The target is a type 1 glutamine amidotransferase from Actinomycetes.

Target sequence: MSEIEFSAVPRVTVLQHSSDVPVDRFRGLLGDLRVVRLFDGDPVPTLDECGDGLVVLGGQMNAYADDAAPWLPAVRSLLADAVAADLPTLAVCLGAQMLAVAGGGTVAVGAPPGREAGVLPVYWRAEALEDPVLAPLARAAGAETAEDLDGRGVATSFVQMHADAVIEPPEGAQWLAWSEMYPYQAFRWGSALGVQFHPEAGPTTAVRWALGYTEVETAAVHACAVEHDDELRRSGELLAGAFLDHVRAAVVARRQREEAAVVAAGPDEQEVDGAAELPESVEAPAA

Starting binder sequence: MLDYLRGIIRFLRSGNFPKGQSRRALKEFFRSVKRKFILEMQEAVDESKGAPPKDQRELKREYEGLYVEFIEVFKEFREKLDELADDDD

Here is the predicted structure of the unmutated complex.
């Protein structure tokens, strides 16, 4: 009975900023998925409305574009609230940049190194081996120890498409991955993981994005994405699966804390908040 | 370790990088400098882990500030690289 109850499908809320940056391959991988289409006028959910896990996708605006995308301040607030409440969160591309800003970090809009575009290697730092979401990817790439990763470590290839970059992560964040163009490819701020790359994206989406930028050689991006699609698919599946496991673990931990609090409070204290008192007018007067 | 990061920034500001090279050769040179900077950032972070928490926070502010400075210096050289491409067109 108890094990069956813990196997219930987690509810994951996904925030989508732009119609052309969709859930993509994550659609079938994130449990009971609710997509909030911010570009379509769906309201930003409150923390309580996010269910068991939060995913914030990328988008076509920058992390500071509050005038053009008026939902951004509320999303940054939600990200900070999610971290404070220990809600498992996965923030992708623009989502990761918004996570950094929510944590007091800084994003460079139109960063000087330029657009990182195509199917490109992401190199794991030693800290990734201990991260609940990224460790399976680093191990699948062949890393067993911290020394496998330092300076000459193994890489996993992902779709990249961004010109903005985190230049200061949140205070206290763990730096987990880097690329040849940008150091902050992944960072963990409490319960939230920010990734600059696109683990959700396959070749069709990569081509669609590349067509939007004249400096990107679309045919080359497509050929490379098709050639590496087995790795892209497997890596996306590993990351989404590990994130969902992290969500499940957090649900179990929350229930255990709630049960412990109920036991410590005792029955009398539980009833204080919900107890109804009989009004004095309920007593019939003697006359 | 921060001295290596500062050294890379001073080198770029000095303008004493290879001259007379093709646009492609200069792009590859600057890519290698960028990679070296990122690798040195990683070593600075790793060495800071043995310091007291107050010192770790101070070191973090320092290497993050150096990366911001590196980005700004790198922008100047990217603009010079773009000028070479305009001459070639």
């Amino acid at each position: 009975m108890s094990e069956i109850e813990f196997s219930a499908v987690p509810r994951v809320t996904v925030l989508q900023h732009s119609s052309d940056v969709p859930v993509d391959r994550f659609r079938g991988l994130l449990g009971d998925l609710r997509v909030v289409r911010l570009f379509d006028g769906d309201p930003v959910p409150t923390l309580d409305e996010c269910g068991d896990g939060l995913v914030v996708l990328g988008g076509q605006m920058n992390a500071y574009a509050d005038d053009a995308a008026p939902w951004l301040p509320a999303v940054r607030s939600l990200l900070a609230d999610a971290v404070a409440a220990d809600l498992p969160t996965l923030a992708v591309c623009l989502g990761a940049q918004m996570l950094a800003v929510a944590g007091g970090g800084t994003v460079a809009v139109g960063a000087p190194p330029g657009r990182e575009a195509g199917v490109l290697p992401v190199y794991w730092r030693a800290e990734a081996l201990e991260d609940p979401v990224l460790a399976p990817l680093a191990r699948a790439a062949g890393a067993e120890t911290a020394e496998d990763l330092d300076g000459r470590g193994v890489a996993t290839s992902f779709v990249q498409m961004h010109a903005d970059a985190v230049i200061e992560p949140p205070e206290g964040a763990q730096w987990l991955a880097w690329s040849e163009m940008y150091p902050y490819q992944a960072f963990r701020w409490g319960s939230a993981l920010g990734v600059q790359f696109h683990p959700e994206a396959g070749p069709t989406t990569a081509v669609r994005w590349a067509l939007g930028y004249t400096e990107v050689e679309t045919a080359a991006v497509h050929a490379c994405a098709v050639e590496h699609d087995d790795e892209l698919r497997r890596s996306g599946e590993l990351l989404a699966g590990a994130f969902l496991d992290h969500v499940r673990a957090a649900v179990v931990a929350r229930r255990q804390r709630e049960e412990a609090a109920v036991v410590a409070a005792g029955p009398d204290e539980q009833e204080v908040d919900g107890a109804a008192e009989l009004p004095e007018s309920v007593e019939a007067p003697a006359a | 370790m921060l001295d290596y990061l500062r050294g890379i920034i001073r080198f770029l500001r000095s303008g004493n990088f290879p001259k007379g090279q093709s646009r492609r050769a200069l792009k590859e040179f600057f890519r290698s400098v960028k990679r070296k900077f990122i690798l040195e950032m990683q070593e600075a972070v790793d060495e800071s882990k043995g310091a007291p928490p107050k010192d770790q926070r101070e070191l973090k502010r320092e290497y993050e500030g150096l990366y911001v400075e590196f980005i700004e210096v790198f922008k100047e050289f990217r603009e010079k690289l773009d000028e070479l491409a305009d001459d070639d067109d």

All structures and binding effects described here are computed estimates that experiments would have to confirm.

The first design carried F74M, in the binder's third helix, where Phe74 had rested against the target's Pro112. The predicted outcome was a large gain in affinity. Met74 touched the same proline, so the partner alone did not explain the difference. Perhaps a flexible methionine settled against this loop more easily than a rigid ring could. This became the working design.

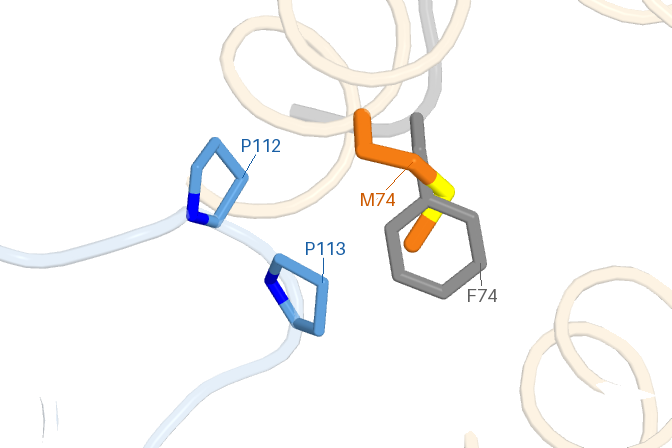
F74M beside the target's Pro112 and Pro113, with the old side chain in gray, the new one in orange and target residues in blue. Throughout, dashed lines are the polar contacts of just the one model drawn; the discussion ignores those that don't recur across predictions.

Next came E64A, earlier in the same helix, where the binder's Glu64 lay against the target's Pro169. My read was a probable large loss of affinity. The variant could not be placed reliably on the target, leaving no contacts to interpret. Alanine gave up both reach and charge, and either might have mattered. Glu64 stayed.

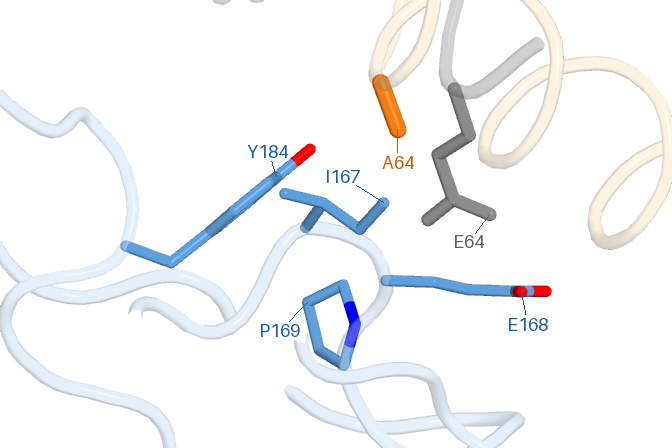
E64A with the target's Ile167, Glu168, Pro169 and Tyr184.

R35N changed the binder's second helix, where Arg35 formed a salt bridge with the target's Glu180. Relative to the working design, it was predicted to make a much poorer binder. No dependable binding mode emerged. Asparagine is short and neutral and cannot replace an ion pair, which may account for the result. Arginine was retained.

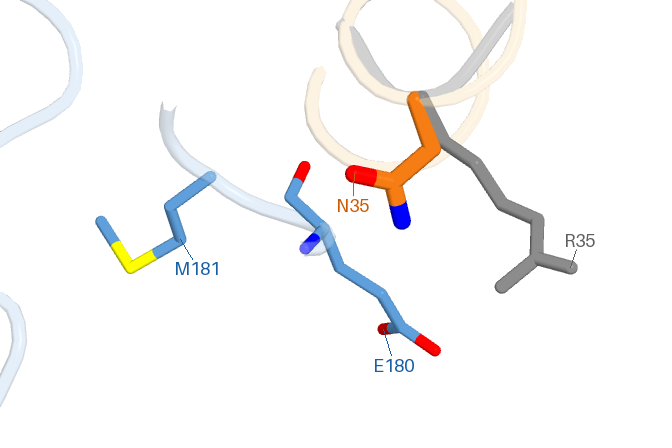
R35N, overlaid on the earlier design's pose, with the target's Glu180 and Met181.

M41F replaced a methionine in the second helix that nestled against the target's Trp175, Pro183 and Tyr184. In a word, the prediction was worse, and by a wide margin. The variant's position on the target was uncertain. An aromatic patch might seem to invite another ring, but phenylalanine was possibly too broad and stiff for the space. The mutation was dropped.

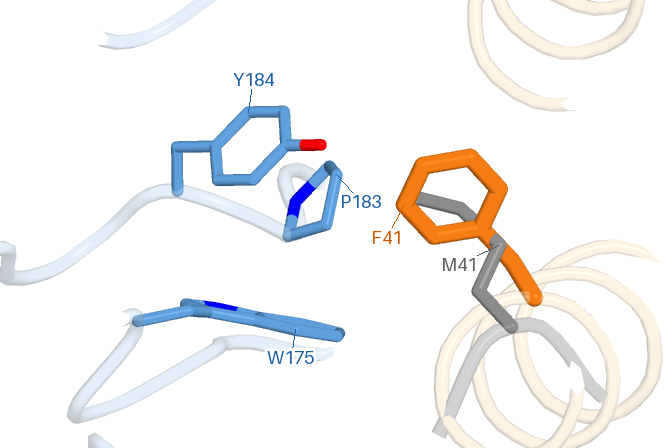
M41F with the target's Trp175, Pro183 and Tyr184.

M41V put a smaller side chain at the same site, facing the same target residues. Compared with the working design, this binder showed a large loss of predicted affinity, and it too lacked a trustworthy pose. Since both a larger and a smaller hydrophobic residue fared badly, I inferred that the site depended on methionine's long, unbranched, adaptable shape. Met41 remained.

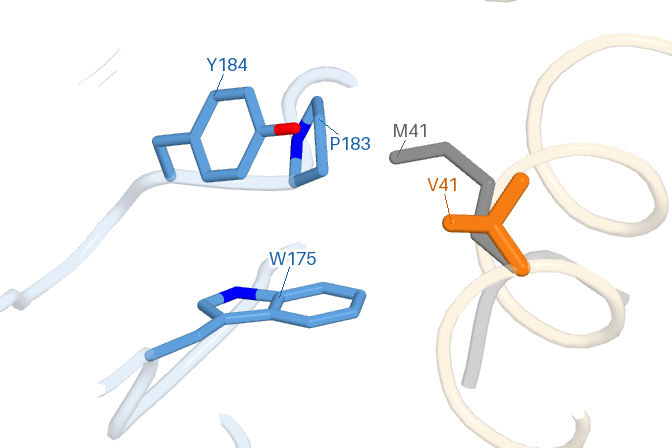
M41V, overlaid on the earlier design's pose, with the target's Trp175, Pro183 and Tyr184.

E28K reversed a charge in the second helix, at a glutamate that had no consistent contact with the target. The calculation returned a gain in affinity. Lys28 had no consistent partner either, so contacts offered no explanation. The target is acidic overall, and a more positive binder might have suited it at long range, but that is conjecture. The mutation joined F74M in the working design.

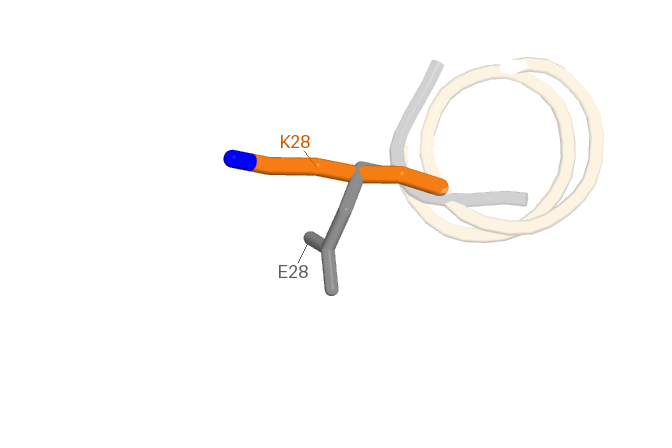
E28K, with no target residue near enough to be drawn.

Y63R altered the third helix, where the binder's Tyr63 only grazed the target's Trp175 and Tyr184. I read the prediction as a steep drop in affinity. The variant found no well-defined seat on the target. So light a contact hardly explained so large an effect, although the ring may have supported the binder's own helices, or a charge may have been unwelcome beside the aromatic patch. Tyr63 was kept.

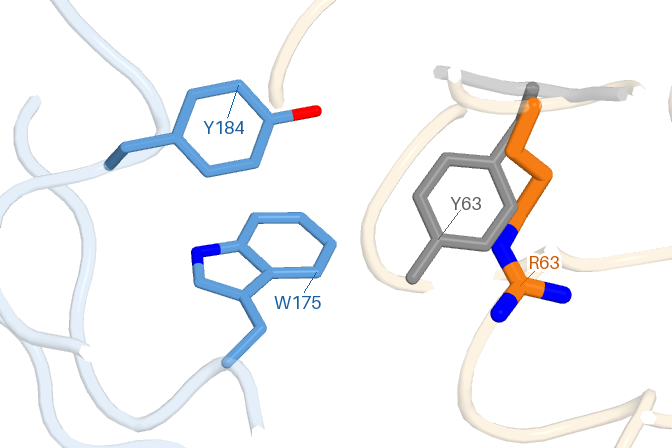
Y63R, overlaid on the earlier design's pose, with the target's Trp175 and Tyr184.

E64I returned to the binder's Glu64, which in the current model brushed the target's Pro169 and Tyr184. The mutation made the binder a far weaker predicted partner, with no reliable placement. Restoring some of the bulk that alanine lacked was evidently not enough. Both replacements were nonpolar, so the position may have needed glutamate's polarity or length, though its modest contacts did not show why. The working design was unchanged.

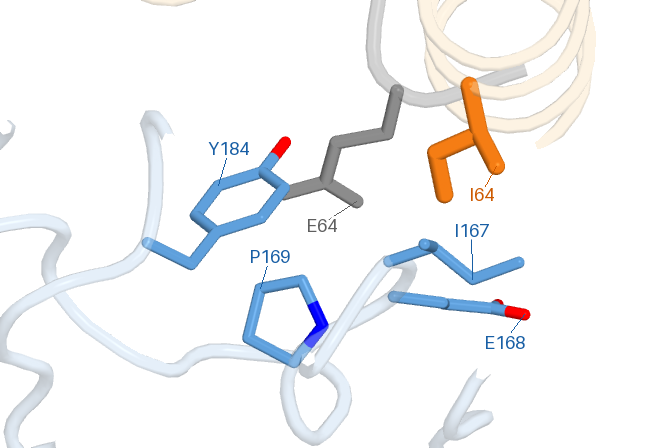
E64I with the target's Ile167, Glu168, Pro169 and Tyr184.

M41F was then tried in the background containing Lys28, with the binder's Met41 still lying against the target's Trp175, Pro183 and Tyr184. The computed verdict was much worse. Once again the complex could not be modelled with any assurance. The distant charge change had not made phenylalanine acceptable, consistent with a local problem of shape, and methionine stayed.

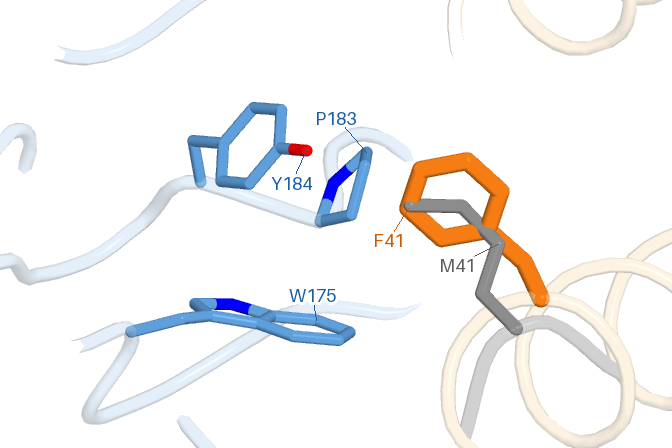
M41F in the Lys28 background, with the target's Trp175, Pro183 and Tyr184.

I38L swapped one isomer for another in the second helix, where Ile38 sat among the target's Trp178, Met181, Tyr182 and Pro183. Against the working design, the variant showed a large loss of modelled affinity. Its binding mode was unresolved. Leucine has the same volume but branches one carbon farther from the backbone, so this well-surrounded site probably selected for shape as well as hydrophobicity. Ile38 was retained.

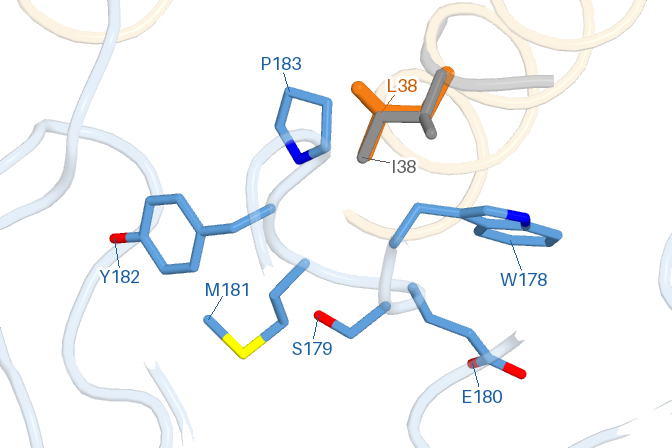
I38L, overlaid on the earlier design's pose, with the target's Trp178, Ser179, Glu180, Met181, Tyr182 and Pro183.

Q42V lay one helical turn farther on. The binder's Gln42 had hydrogen-bonded to the target's Arg125 and Trp178 while leaning on Trp175 and Trp178. The predicted result was a gain in affinity. Val42 gave up the hydrogen bonds but stayed against both tryptophans. Elsewhere, the binder's Lys34 traded a hydrogen bond to the backbone of the target's Pro113 for bonds to the backbones of Pro112 and Met181. The binder's Val45 also reached the target's Arg125, while its Ile71 left Pro113.

A compact nonpolar group probably suited the indole rings and let the helix reseat slightly. Hydrogen bonds near solvent often contribute little, because water offers much the same thing. Val42 was carried forward.

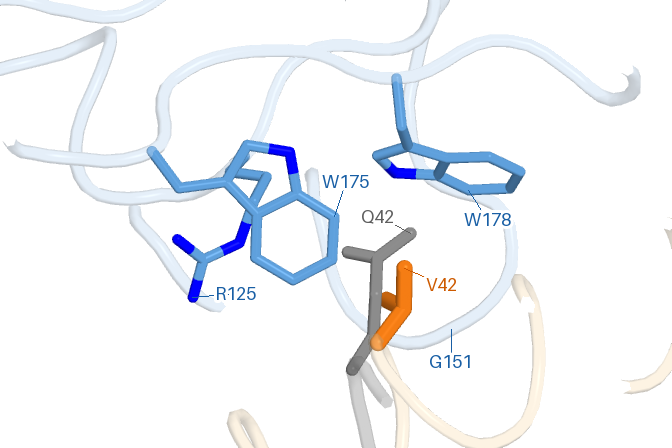
Q42V with the target's Arg125, Gly151, Trp175 and Trp178.

I71L was in the third helix, where the binder's Ile71 touched the target's Pro112 and Ile167. My reading was that affinity probably fell sharply. Leu71 kept those contacts and added Pro113, but the binder's Lys34 lost its backbone hydrogen bonds to the target's Pro112 and Met181. The binder's Tyr63 also came off Trp175, and its Asp46 approached the like-charged Glu127 of the target. Leucine's different branching seems to have shifted the whole binder, costing more than the local contact gave. The mutation was not kept.

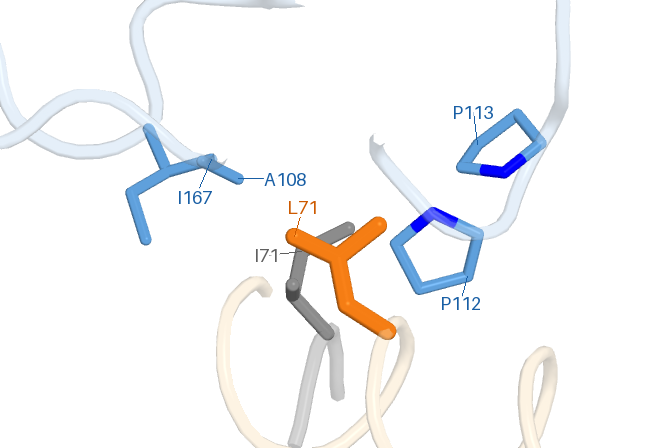
I71L with the target's Ala108, Pro112, Pro113 and Ile167.

R31M removed a charge from the second helix, where Arg31 lay against the target's Pro113. The result was a binder predicted to be about equivalent to the working design. Met31 touched Pro113 and also Met181, without evident benefit. The nonpolar stretch common to both side chains may have been all this position needed. Arg31 stayed.

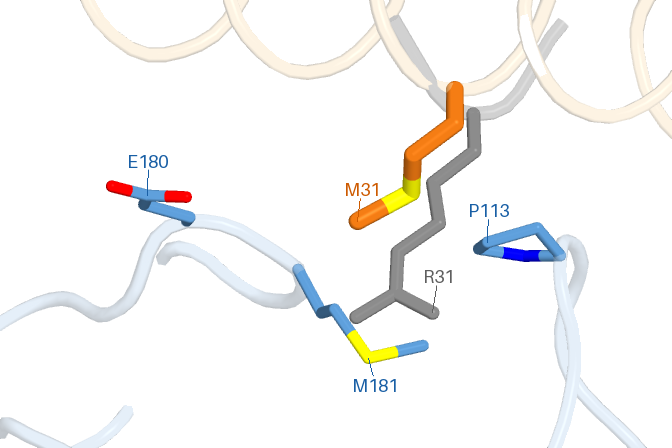
R31M with the target's Pro113, Glu180 and Met181.

V45L enlarged a second-helix residue that contacted the target's Arg125 and Trp175. Summed up in a word, the prediction was worse. Leu45 held on to Trp175 but not Arg125. The binder's Met41 lost the target's Pro183, its Tyr63 lost Trp175, and its Asp46 drew near the target's Glu127. The longer side chain probably propped the helix away from the surface and loosened neighboring contacts. Valine was retained.

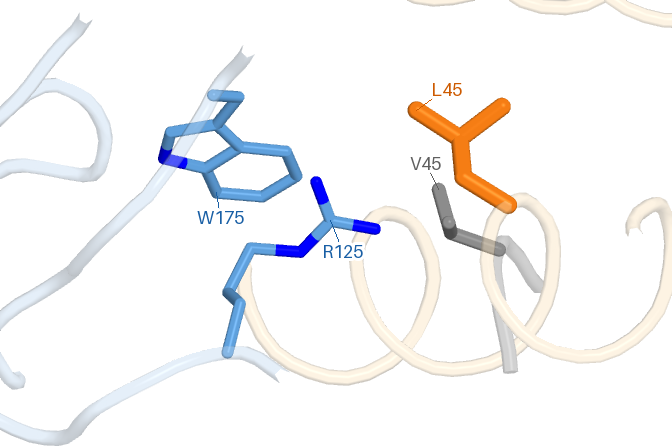
V45L with the target's Arg125 and Trp175.

R78V changed the far end of the third helix's binding face, where Arg78 hydrogen-bonded to the backbone of the target's Gly110 and rested on Pro112. In comparison to the working design, this binder showed a gain in predicted affinity. Val78 lost the hydrogen bond but touched both Pro112 and Pro113. The binder's Met74 also reached Pro113, and its Lys75 gained a hydrogen bond to the backbone of the target's Val109, while its Lys34 slipped off Pro113. A short hydrophobic side chain likely let the helix close more snugly over the proline rings. The mutation was kept.

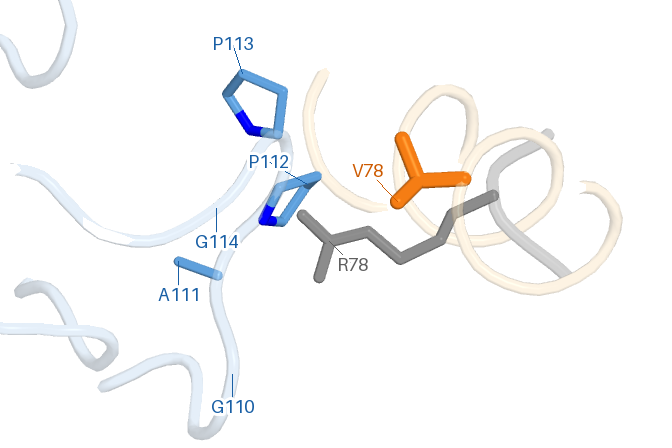
R78V with the target's Gly110, Ala111, Pro112, Pro113 and Gly114.

The best design overall combined F74M, E28K, Q42V and R78V. It was predicted to bind far better than the starting design, with a well-defined modelled interface.

Final binder sequence: MLDYLRGIIRFLRSGNFPKGQSRRALKKFFRSVKRKFILEMVEAVDESKGAPPKDQRELKREYEGLYVEFIEVMKEFVEKLDELADDDD

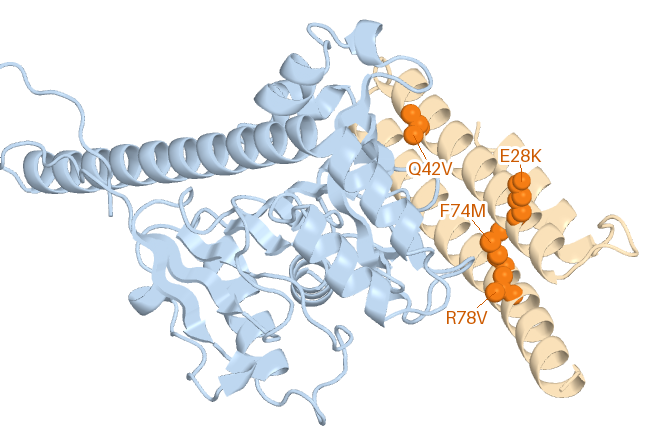
The whole final complex, with the target in pale blue, the binder in pale orange and the side chains that differ from the start as orange spheres.

Taken together, the predictions favored closely fitted nonpolar side chains on two target surfaces. On the patch around Trp175, Trp178 and Pro183, the binder did best with isoleucine at 38, methionine at 41 and small valines at 42 and 45, with Tyr63 alongside. On the Pro112–Pro113 loop and nearby Ile167, it did best with isoleucine at 71, methionine at 74 and valine at 78. The binder's Leu39, Tyr67 and Val68 also lined these surfaces but were never varied.

Around that core, the predictions favored keeping the binder's Glu64 and Arg35, although Arg35 ended up touching the target's Glu180 without a salt bridge. Lysine was preferred to glutamate at binder position 28, and position 31 accepted arginine or methionine. The binder's Lys34 and Lys75 bonded to the target's backbone, and its Asp46 and Lys49 paired with the target's Arg125 and Glu127, respectively, though none was tested directly.

The changes to avoid, by these predictions, were leucine at 38, 45 or 71, a ring or a short branched residue at 41, arginine at 63, asparagine at 35, and alanine or isoleucine at 64. In the models, this target rewarded the shape of a hydrophobic side chain more than its bulk, and at 42 and 78 a compact fit was worth more than a hydrogen bond.